# Fitting an antibody to the helices of FliJ

The starting design is an antibody Fv that sits across a helical, highly charged face of the flagellar protein FliJ from Lactobacillales. Nothing here is measured: structures and binding effects alike are computational predictions.

Target: MDEMRQRKENLSSEMKQIKIEAKENAVRKDEFLEFSKQSQLFLEEMTVYLKKSRDSKRVENLMEEQKQLNQIVKKQLTDIENELEFKRKKLLLEKEEFDRLHHKKEDLNEH

Starting design: VH: QVQLQQSGDDLVKPGASVKLSCKASGYTFTSHYMDWIKQRPGQGLEWIGRIYPQYGDAYYNEIFKGKATLTVDISSSTAYIQLSSLSSEDSAVYFCARVIRKSSGLDYWGQGTSVTVSS VL: DIQMTQSPASLSASVGETVTITCRTSGDVKDNLAWYQQKQGKSPQLLVYNADDLADGVPSRFSGSGSVTQYTLKISSLQPEDFGNYYCQHGSRNSLTFGGGTKVEIK

In silico complex, binder last:
Amino acid sequence: MDEMRQRKENLSSEMKQIKIEAKENAVRKDEFLEFSKQSQLFLEEMTVYLKKSRDSKRVENLMEEQKQLNQIVKKQLTDIENELEFKRKKLLLEKEEFDRLHHKKEDLNEH
Amino acid sequence: QVQLQQSGDDLVKPGASVKLSCKASGYTFTSHYMDWIKQRPGQGLEWIGRIYPQYGDAYYNEIFKGKATLTVDISSSTAYIQLSSLSSEDSAVYFCARVIRKSSGLDYWGQGTSVTVSS
Amino acid sequence: DIQMTQSPASLSASVGETVTITCRTSGDVKDNLAWYQQKQGKSPQLLVYNADDLADGVPSRFSGSGSVTQYTLKISSLQPEDFGNYYCQHGSRNSLTFGGGTKVEIK
């Protein structure tokens, strides 16, 4: 009885923790995407301002490098998102199996 | 305390444009998305779009692209929606609402602005 | 695109009854689901977000539950001030969808 209650509490606690982590990662991803868009717009404005400058090609290279780094960071945040989603689905399956076994036990103990 | 104060109701002619405002107070205006929602009389809620005030980035429901334009004025903590080429289908109450930072939920709503397009 | 089906479209209940409203989604919305109450002539008010988190100031007789594609709002011991319209809502970073609504009337 205490062992069954403890497992149920552990599953519930792990589910809650995964939800917290997923929401925190979603906020990080959202903030990065907004920052990334603003950074690219700033660099685009700089290329116009520096068009007559010999540094124009250097700013264009920085824009390309930033695009590549942004894709890497976005992929890392998406990979974390996918890892948390996999973990969530695994816990949901464990909860469904736990509930099924508990229901089957109740059916066998009828009357 | 968070408050969203919307502009007064409007009666407009078909084909005109209208610009509605939503003044925010009681929180950091630049740190939350602001959403706009349409509700026609006797109908449900329809999402128009959202804007991120810090950068002015806006996202729209596809059916409102070309109809609605979302903007902000950070210095006055005010969000705006402009509705163009008004027709009778645009007669509705328009709400602004703040998005929770860690959710897609809308935790504070303005009082709504009624727009009536007379034929 | 996630489609949402809210049921029932309307219900009648007496003060003190327990009622449930269901929101079904066409795909897994990962508990990104909220519930709103809207009284006649007023703005919607958030009740529940993230499927089961009660918003500040909302009475504990309101509760949300569900996962994956089926979510439920439960109102225990219905009060006179609980009559009105209820909406579920799913959203992501750059999109948001409301359910069709449920009108809760006094019997």
């Amino acid at each position: 009885m205490d062992e069954m209650r403890q497992r149920k509490e552990n599953l519930s606690s792990e589910m809650k923790q995964i939800k917290i982590e997923a929401k925190e990662n979603a906020v990080r991803k959202d903030e990065f995407l907004e920052f990334s868009k603003q950074s690219q717009l700033f660099l685009e404005e700089m290329t116009v301002y520096l068009k007559k400058s010999r540094d124009s090609k250097r700013v264009e290279n920085l824009m390309e490098e930033q695009k590549q780094l942004n894709q890497i960071v976005k992929k890392q945040l998406t990979d974390i998102e996918n890892e948390l989603e996999f973990k969530r689905k695994k816990l949901l399956l464990e909860k469904e199996e736990f509930d099924r076994l508990h229901h089957k036990k109740e059916d066998l103990n009828e009357h | 305390q968070v408050q969203l104060q919307q502009s007064g109701d409007d009666l407009v002619k078909p084909g005109a444009s209208v610009k509605l405002s939503c003044k925010a107070s009681g929180y950091t205006f630049t740190s939350h998305y602001m959403d706009w929602i349409k509700q026609r009389p006797g109908q449900g809620l329809e999402w128009i779009g959202r804007i991120y005030p810090q950068y002015g980035d806006a996202y729209y429901n596809e059916i409102f692209k070309g109809k609605a334009t979302l903007t902000v004025d950070i210095s006055s903590s005010t969000a705006y929606i402009q509705l163009s080429s008004l027709s009778s289908e645009d007669s509705a109450v328009y709400f602004c609402a703040r998005v929770i930072r860690k959710s897609s939920g809308l935790d504070y709503w303005g009082q709504g602005t009624s727009v009536t397009v007379s034929s | 695109d996630i489609q949402m089906t809210q049921s029932p479209a309307s219900l009648s209940a007496s003060v003190g009854e327990t009622v449930t409203i269901t929101c079904r989604t066409s795909g897994d919305v990962k508990d990104n689901l909220a519930w709103y109450q809207q009284k006649q002539g007023k703005s919607p008010q958030l009740l529940v977000y993230n499927a089961d988190d009660l918003a500040d100031g909302v009475p504990s007789r309101f509760s949300g539950s569900g996962s994956v594609t089926q979510y439920t709002l439960k109102i225990s011991s219905l009060q006179p001030e609980d009559f009105g319209n209820y909406y579920c809502q799913h959203g992501s970073r750059n999109s948001l969808t409301f359910g069709g609504g449920t009108k809760v009337e006094i019997k």

Numbering runs sequentially along each chain, not by an antibody scheme. VH gathers Y33, Y52, Y55, D57 and Y59 around target E34, while VH R101 pairs with target E31. VL reaches target K19 and K23 and, farther along the sequence, E85 and R88. Each step changes the running best and is compared with it.

## VH beside target E34

Problem 1: Quick sanity check on VH D57N: gain, loss, or wash?

Solution: A predicted gain, and it carries forward. The CDR-H2 aspartate forms a salt bridge with target K37 but sits near the negative target E34. Asparagine still rests against K37 and hydrogen-bonds to E34, including its backbone. Turning repulsion into hydrogen bonds probably outweighs the lost bridge. VH Y33 also shifts from target D30 to E34.

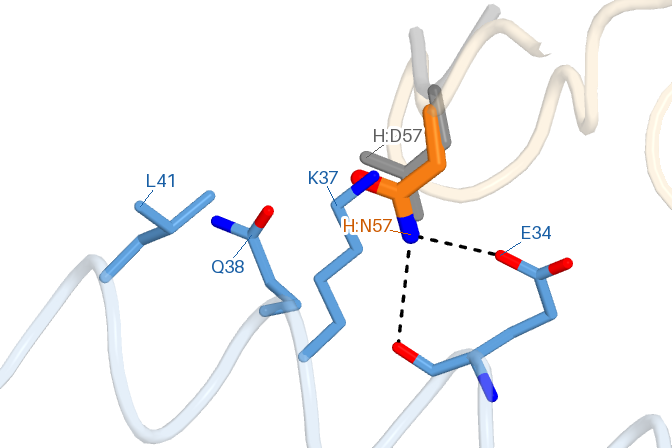
VH D57N near target E34 and K37, with the old side chain gray, the new one orange and target residues blue. Here and below, any dashes link polar atoms that lie close in one sampled model; a bond that most other predictions lack is treated as absent in the text.

## CDR-L1 and its charged neighbours

Problem 2: Say whether VL D28K/K30E hurts or helps binding.

Solution: It hurts predicted binding and is dropped. VL D28 pairs with target R88 near E85, and VL K30 lies against both. Reversing the charges may spoil that arrangement, but the variant has no reliable pose, and neither change is isolated.

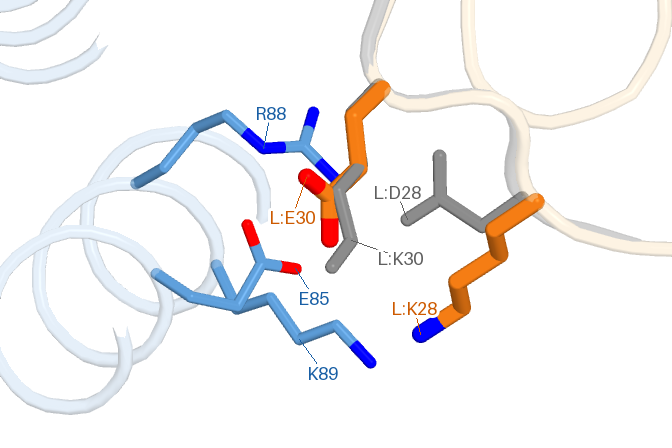
VL D28K/K30E laid onto the earlier pose, near target E85, R88 and K89.

Problem 3: Does VL D28L/D31Y weaken or strengthen binding?

Solution: It greatly weakens predicted binding, so the running best stays. Leucine cannot keep VL D28's salt bridge to target R88, while tyrosine replaces an aspartate that now only grazes target K19. Without a dependable pose, the blame cannot be divided.

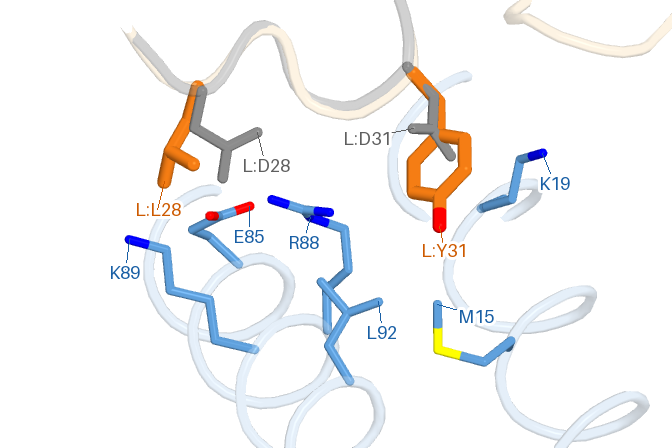
VL D28L/D31Y laid onto the earlier pose, near target K19, E85 and R88.

Problem 4: Does VL D31N hurt binding?

Solution: Yes, predicted binding falls sharply, and the change is dropped. Asparagine keeps the size and removes the charge. The faint old contact with target K19 doesn't explain so large a loss, and the new pose is uncertain.

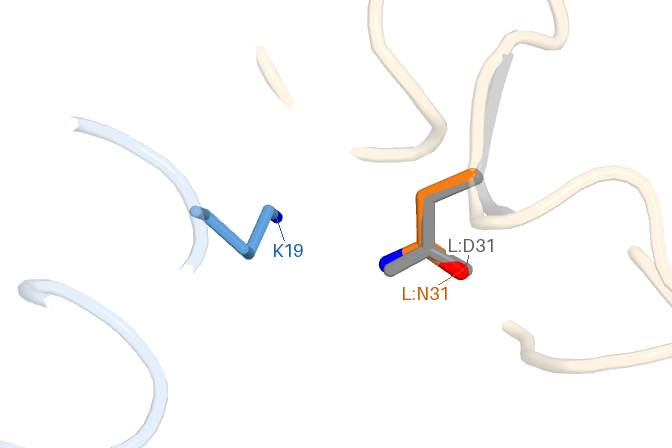
VL D31N laid onto the earlier pose, beside target K19.

Problem 5: Comment on whether VL D28Q favours or disfavours binding.

Solution: It strongly disfavours predicted binding, so aspartate stays. Neutral glutamine would ease repulsion from target E85 but forfeit the salt bridge to R88. The negative charge seems useful here, though the variant cannot be placed reliably.

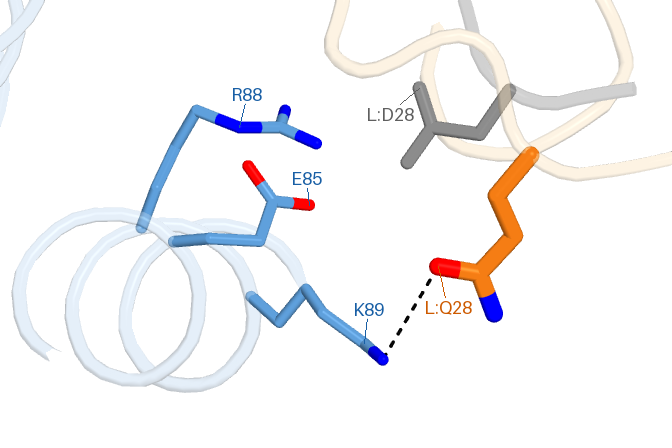
VL D28Q with target E85, R88 and K89.

Problem 6: Quick sanity check on VL N32Q: gain, loss, or wash?

Solution: A predicted loss, and it is set aside. Asparagine only brushes target K23 in the running best, and the longer glutamine finds no lasting partner. So small a contact says little about the cause.

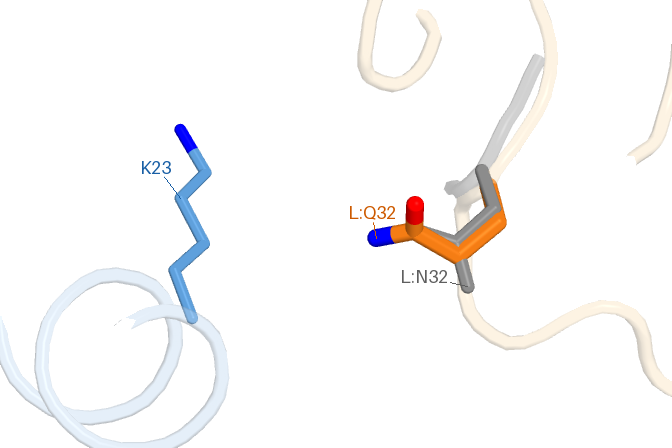
VL N32Q beside target K23.

## CDR-H3 and CDR-L2

Problem 7: Say whether VH R101N hurts or helps binding.

Solution: It is predicted to hurt, so arginine stays. This CDR-H3 residue forms a salt bridge with target E31, whereas asparagine merely skims target V27. The position probably needs reach and positive charge.

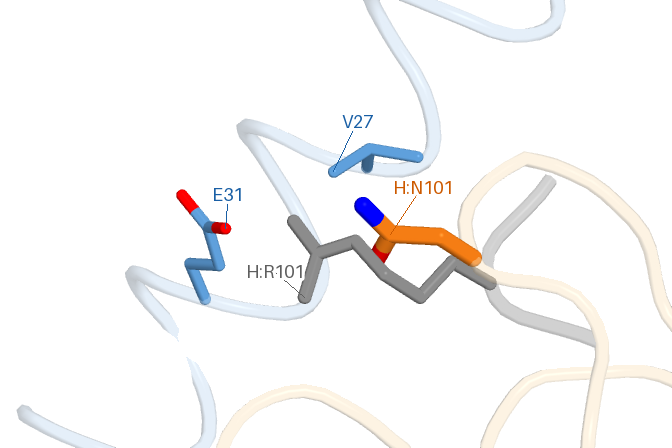
VH R101N with target V27 and E31.

Problem 8: Does VL D52E weaken or strengthen binding?

Solution: Neither; predicted binding is about steady, and the running best stays. The CDR-L2 salt bridge to target K19 fades to a glancing contact, and VL R93 loses its bridge to target D30. Those particular pairings may be dispensable.

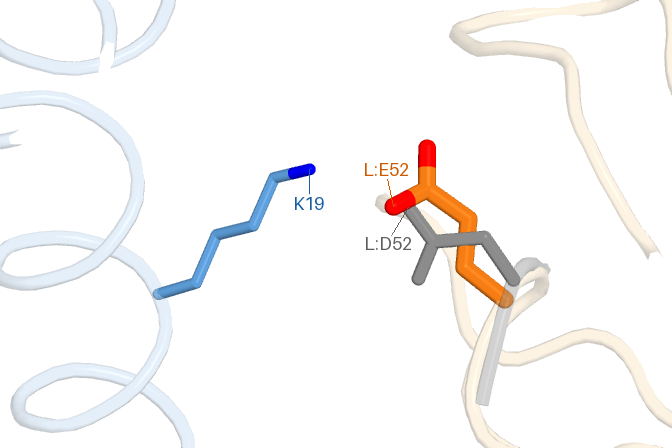
VL D52E beside target K19.

Problem 9: Does VH K102H/VL N50L hurt binding?

Solution: No, it helps predicted binding, and both changes carry forward. VH K102 leans on target V27, while histidine meets target K23. VL position 50 touches K23 before and after. Histidine and leucine may suit that lysine's hydrocarbon stem, though neither earns separate credit. VH Y33 gains contact with target D30, and VH R101 with target V27, while salt bridges from VL D28 to target R88 and VL R93 to target D30 disappear.

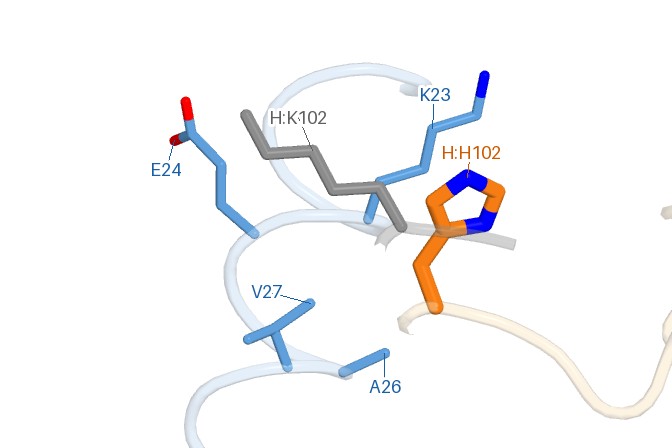
VH K102H with target K23, E24, A26 and V27.

## The CDR-H2 tyrosines

Problem 10: Comment on whether VH Y59F favours or disfavours binding.

Solution: It heavily disfavours computed binding and is dropped. Tyrosine lies against target E34 and K37 and hydrogen-bonds to E34. Phenylalanine lacks only the hydroxyl, which suggests that bond matters, although no trustworthy pose emerges.

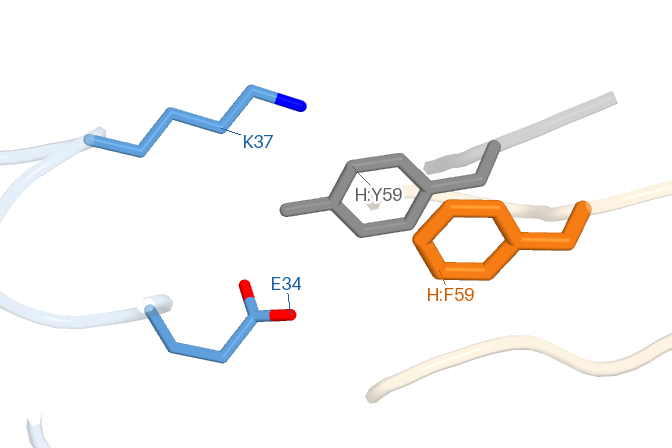
VH Y59F with target E34 and K37.

Problem 11: Quick sanity check on VH Y55F/R101Q: gain, loss, or wash?

Solution: A predicted loss, so neither is kept. Phenylalanine preserves the ring's contacts with target E34, F35 and Q38. Glutamine still touches target V27 but loses the bridge to E31, the likelier cause given step 7, though it isn't isolated. A new bridge from VL D52 to target R88 doesn't rescue the pair.

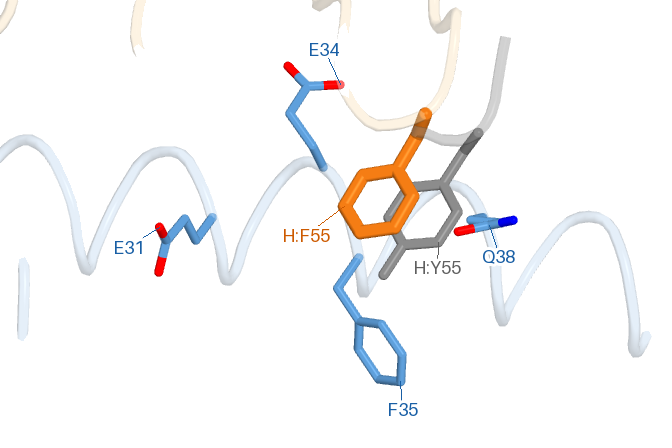
VH Y55F with target E31, E34, F35 and Q38.

Problem 12: Say whether VH Y52R/R101G hurts or helps binding.

Solution: It hurts predicted binding badly and is discarded. One change removes a ring resting on target E34, and the other removes the side chain reaching target V27 and E31. Either could matter, and the pose is too uncertain to tell.

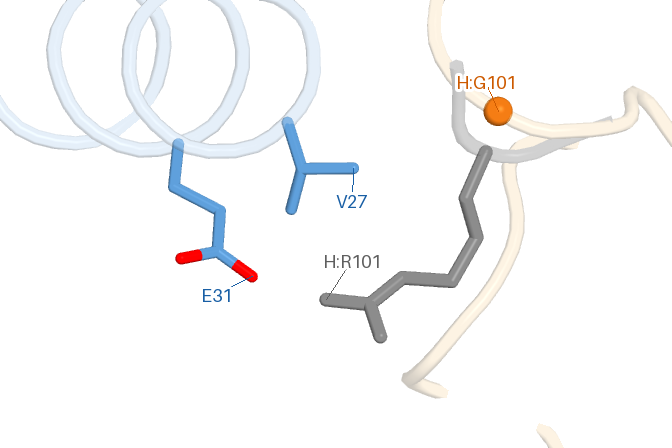
VH R101G laid onto the earlier pose, near target V27 and E31.

## VL around target R88

Problem 13: Does VL D31F weaken or strengthen binding?

Solution: It strengthens predicted binding and joins the running best. By now the aspartate pairs with target R88 but sits close to the negative E85. Phenylalanine nestles against target E85, R88, K89 and L92, probably exploiting the leucine and the charged residues' carbon stems. Target R88 gains a salt bridge with VL D52 and a backbone hydrogen bond with VL L50. Asparagine in step 4 offers no such ring, and tyrosine in step 3 comes with VL D28L in an earlier design.

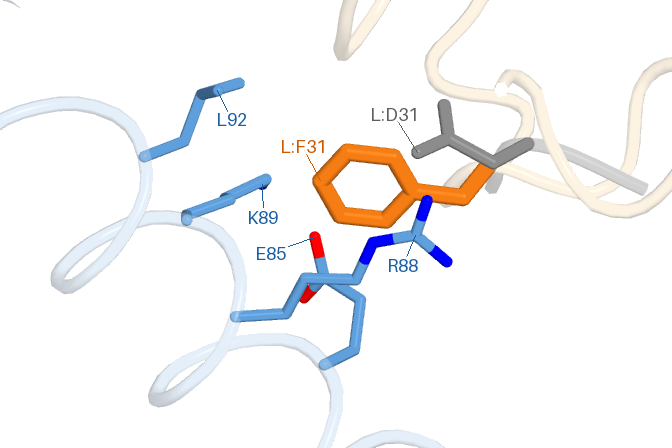
VL D31F with target E85, R88, K89 and L92.

Problem 14: Does VL D52W hurt binding?

Solution: Yes, the predicted loss is large, so aspartate stays. It now bridges both target K19 and R88, which bulky, neutral tryptophan cannot do. The new pose is unresolved, but the earlier tolerance of glutamate fits a preference for an acid.

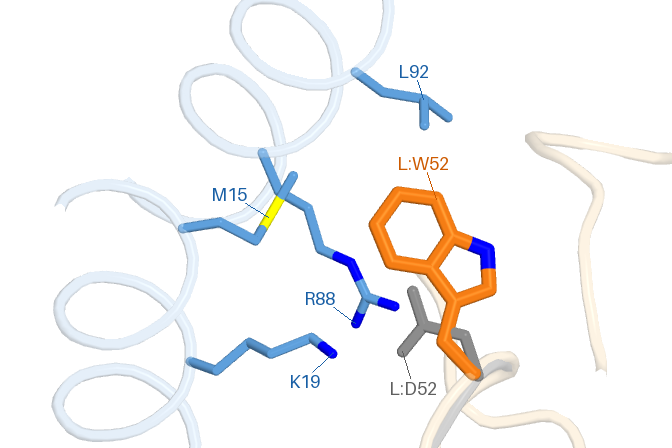
VL D52W laid onto the earlier pose, near target M15, K19, R88 and L92.

## VH rings along target D30 to Q38

Problem 15: Comment on whether VH Y33F favours or disfavours binding.

Solution: It disfavours predicted binding and is dropped. The CDR-H1 ring still touches target E34 but loses its hydrogen bond there and its contact with D30. The hydroxyl appears valuable, even though VL R93 regains its bridge to target D30.

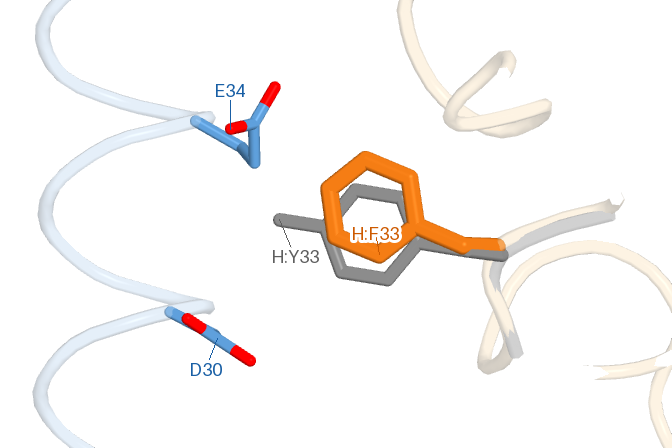
VH Y33F with target D30 and E34.

Problem 16: Quick sanity check on VH Y55I: gain, loss, or wash?

Solution: A predicted loss, so tyrosine stays. Isoleucine keeps contact with target E34 and Q38 but misses F35. An aromatic ring probably spans this patch better than a short, branched side chain.

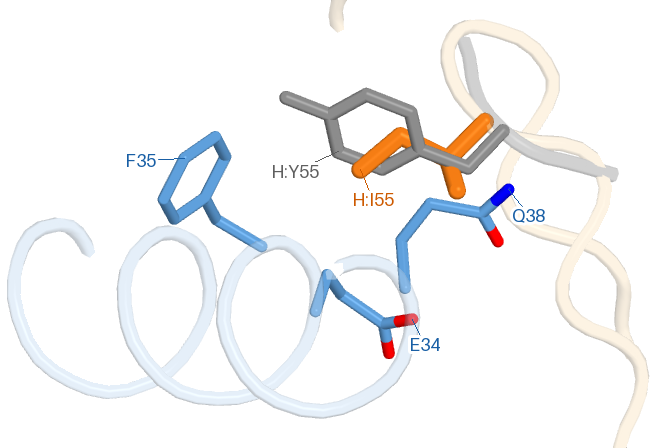
VH Y55I with target E34, F35 and Q38.

## What this face of FliJ wants

The overall best carries VH D57N/K102H and VL D31F/N50L, and it is predicted to bind far better than the start, with a confidently modelled interface.

Final design: VH: QVQLQQSGDDLVKPGASVKLSCKASGYTFTSHYMDWIKQRPGQGLEWIGRIYPQYGNAYYNEIFKGKATLTVDISSSTAYIQLSSLSSEDSAVYFCARVIRHSSGLDYWGQGTSVTVSS VL: DIQMTQSPASLSASVGETVTITCRTSGDVKFNLAWYQQKQGKSPQLLVYLADDLADGVPSRFSGSGSVTQYTLKISSLQPEDFGNYYCQHGSRNSLTFGGGTKVEIK

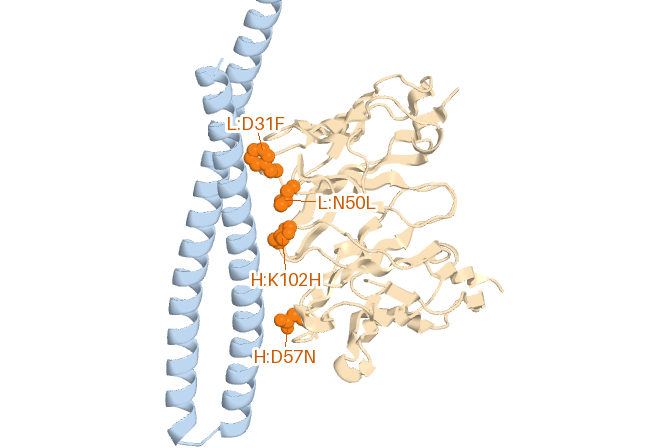
The whole final complex, with the target pale blue, the binder pale orange and side chains that differ from the start as orange spheres.

The predictions favour neutral hydrogen-bond donors around target E34: tyrosines at VH 33 and 59 and asparagine at VH 57. They also favour a ring at VH 55 reaching target F35, arginine at VH 101 for target E31, and the pair VH H102 and VL L50 against target K23.

Across target E85 to L92, they favour phenylalanine at VL 31, with acids nearby: VL D52 for target K19 and R88, and VL D28, which ends up paired with target K89. They argue against removing those acids, stripping the hydroxyls that bond to target E34, shortening VH R101 or lengthening VL N32.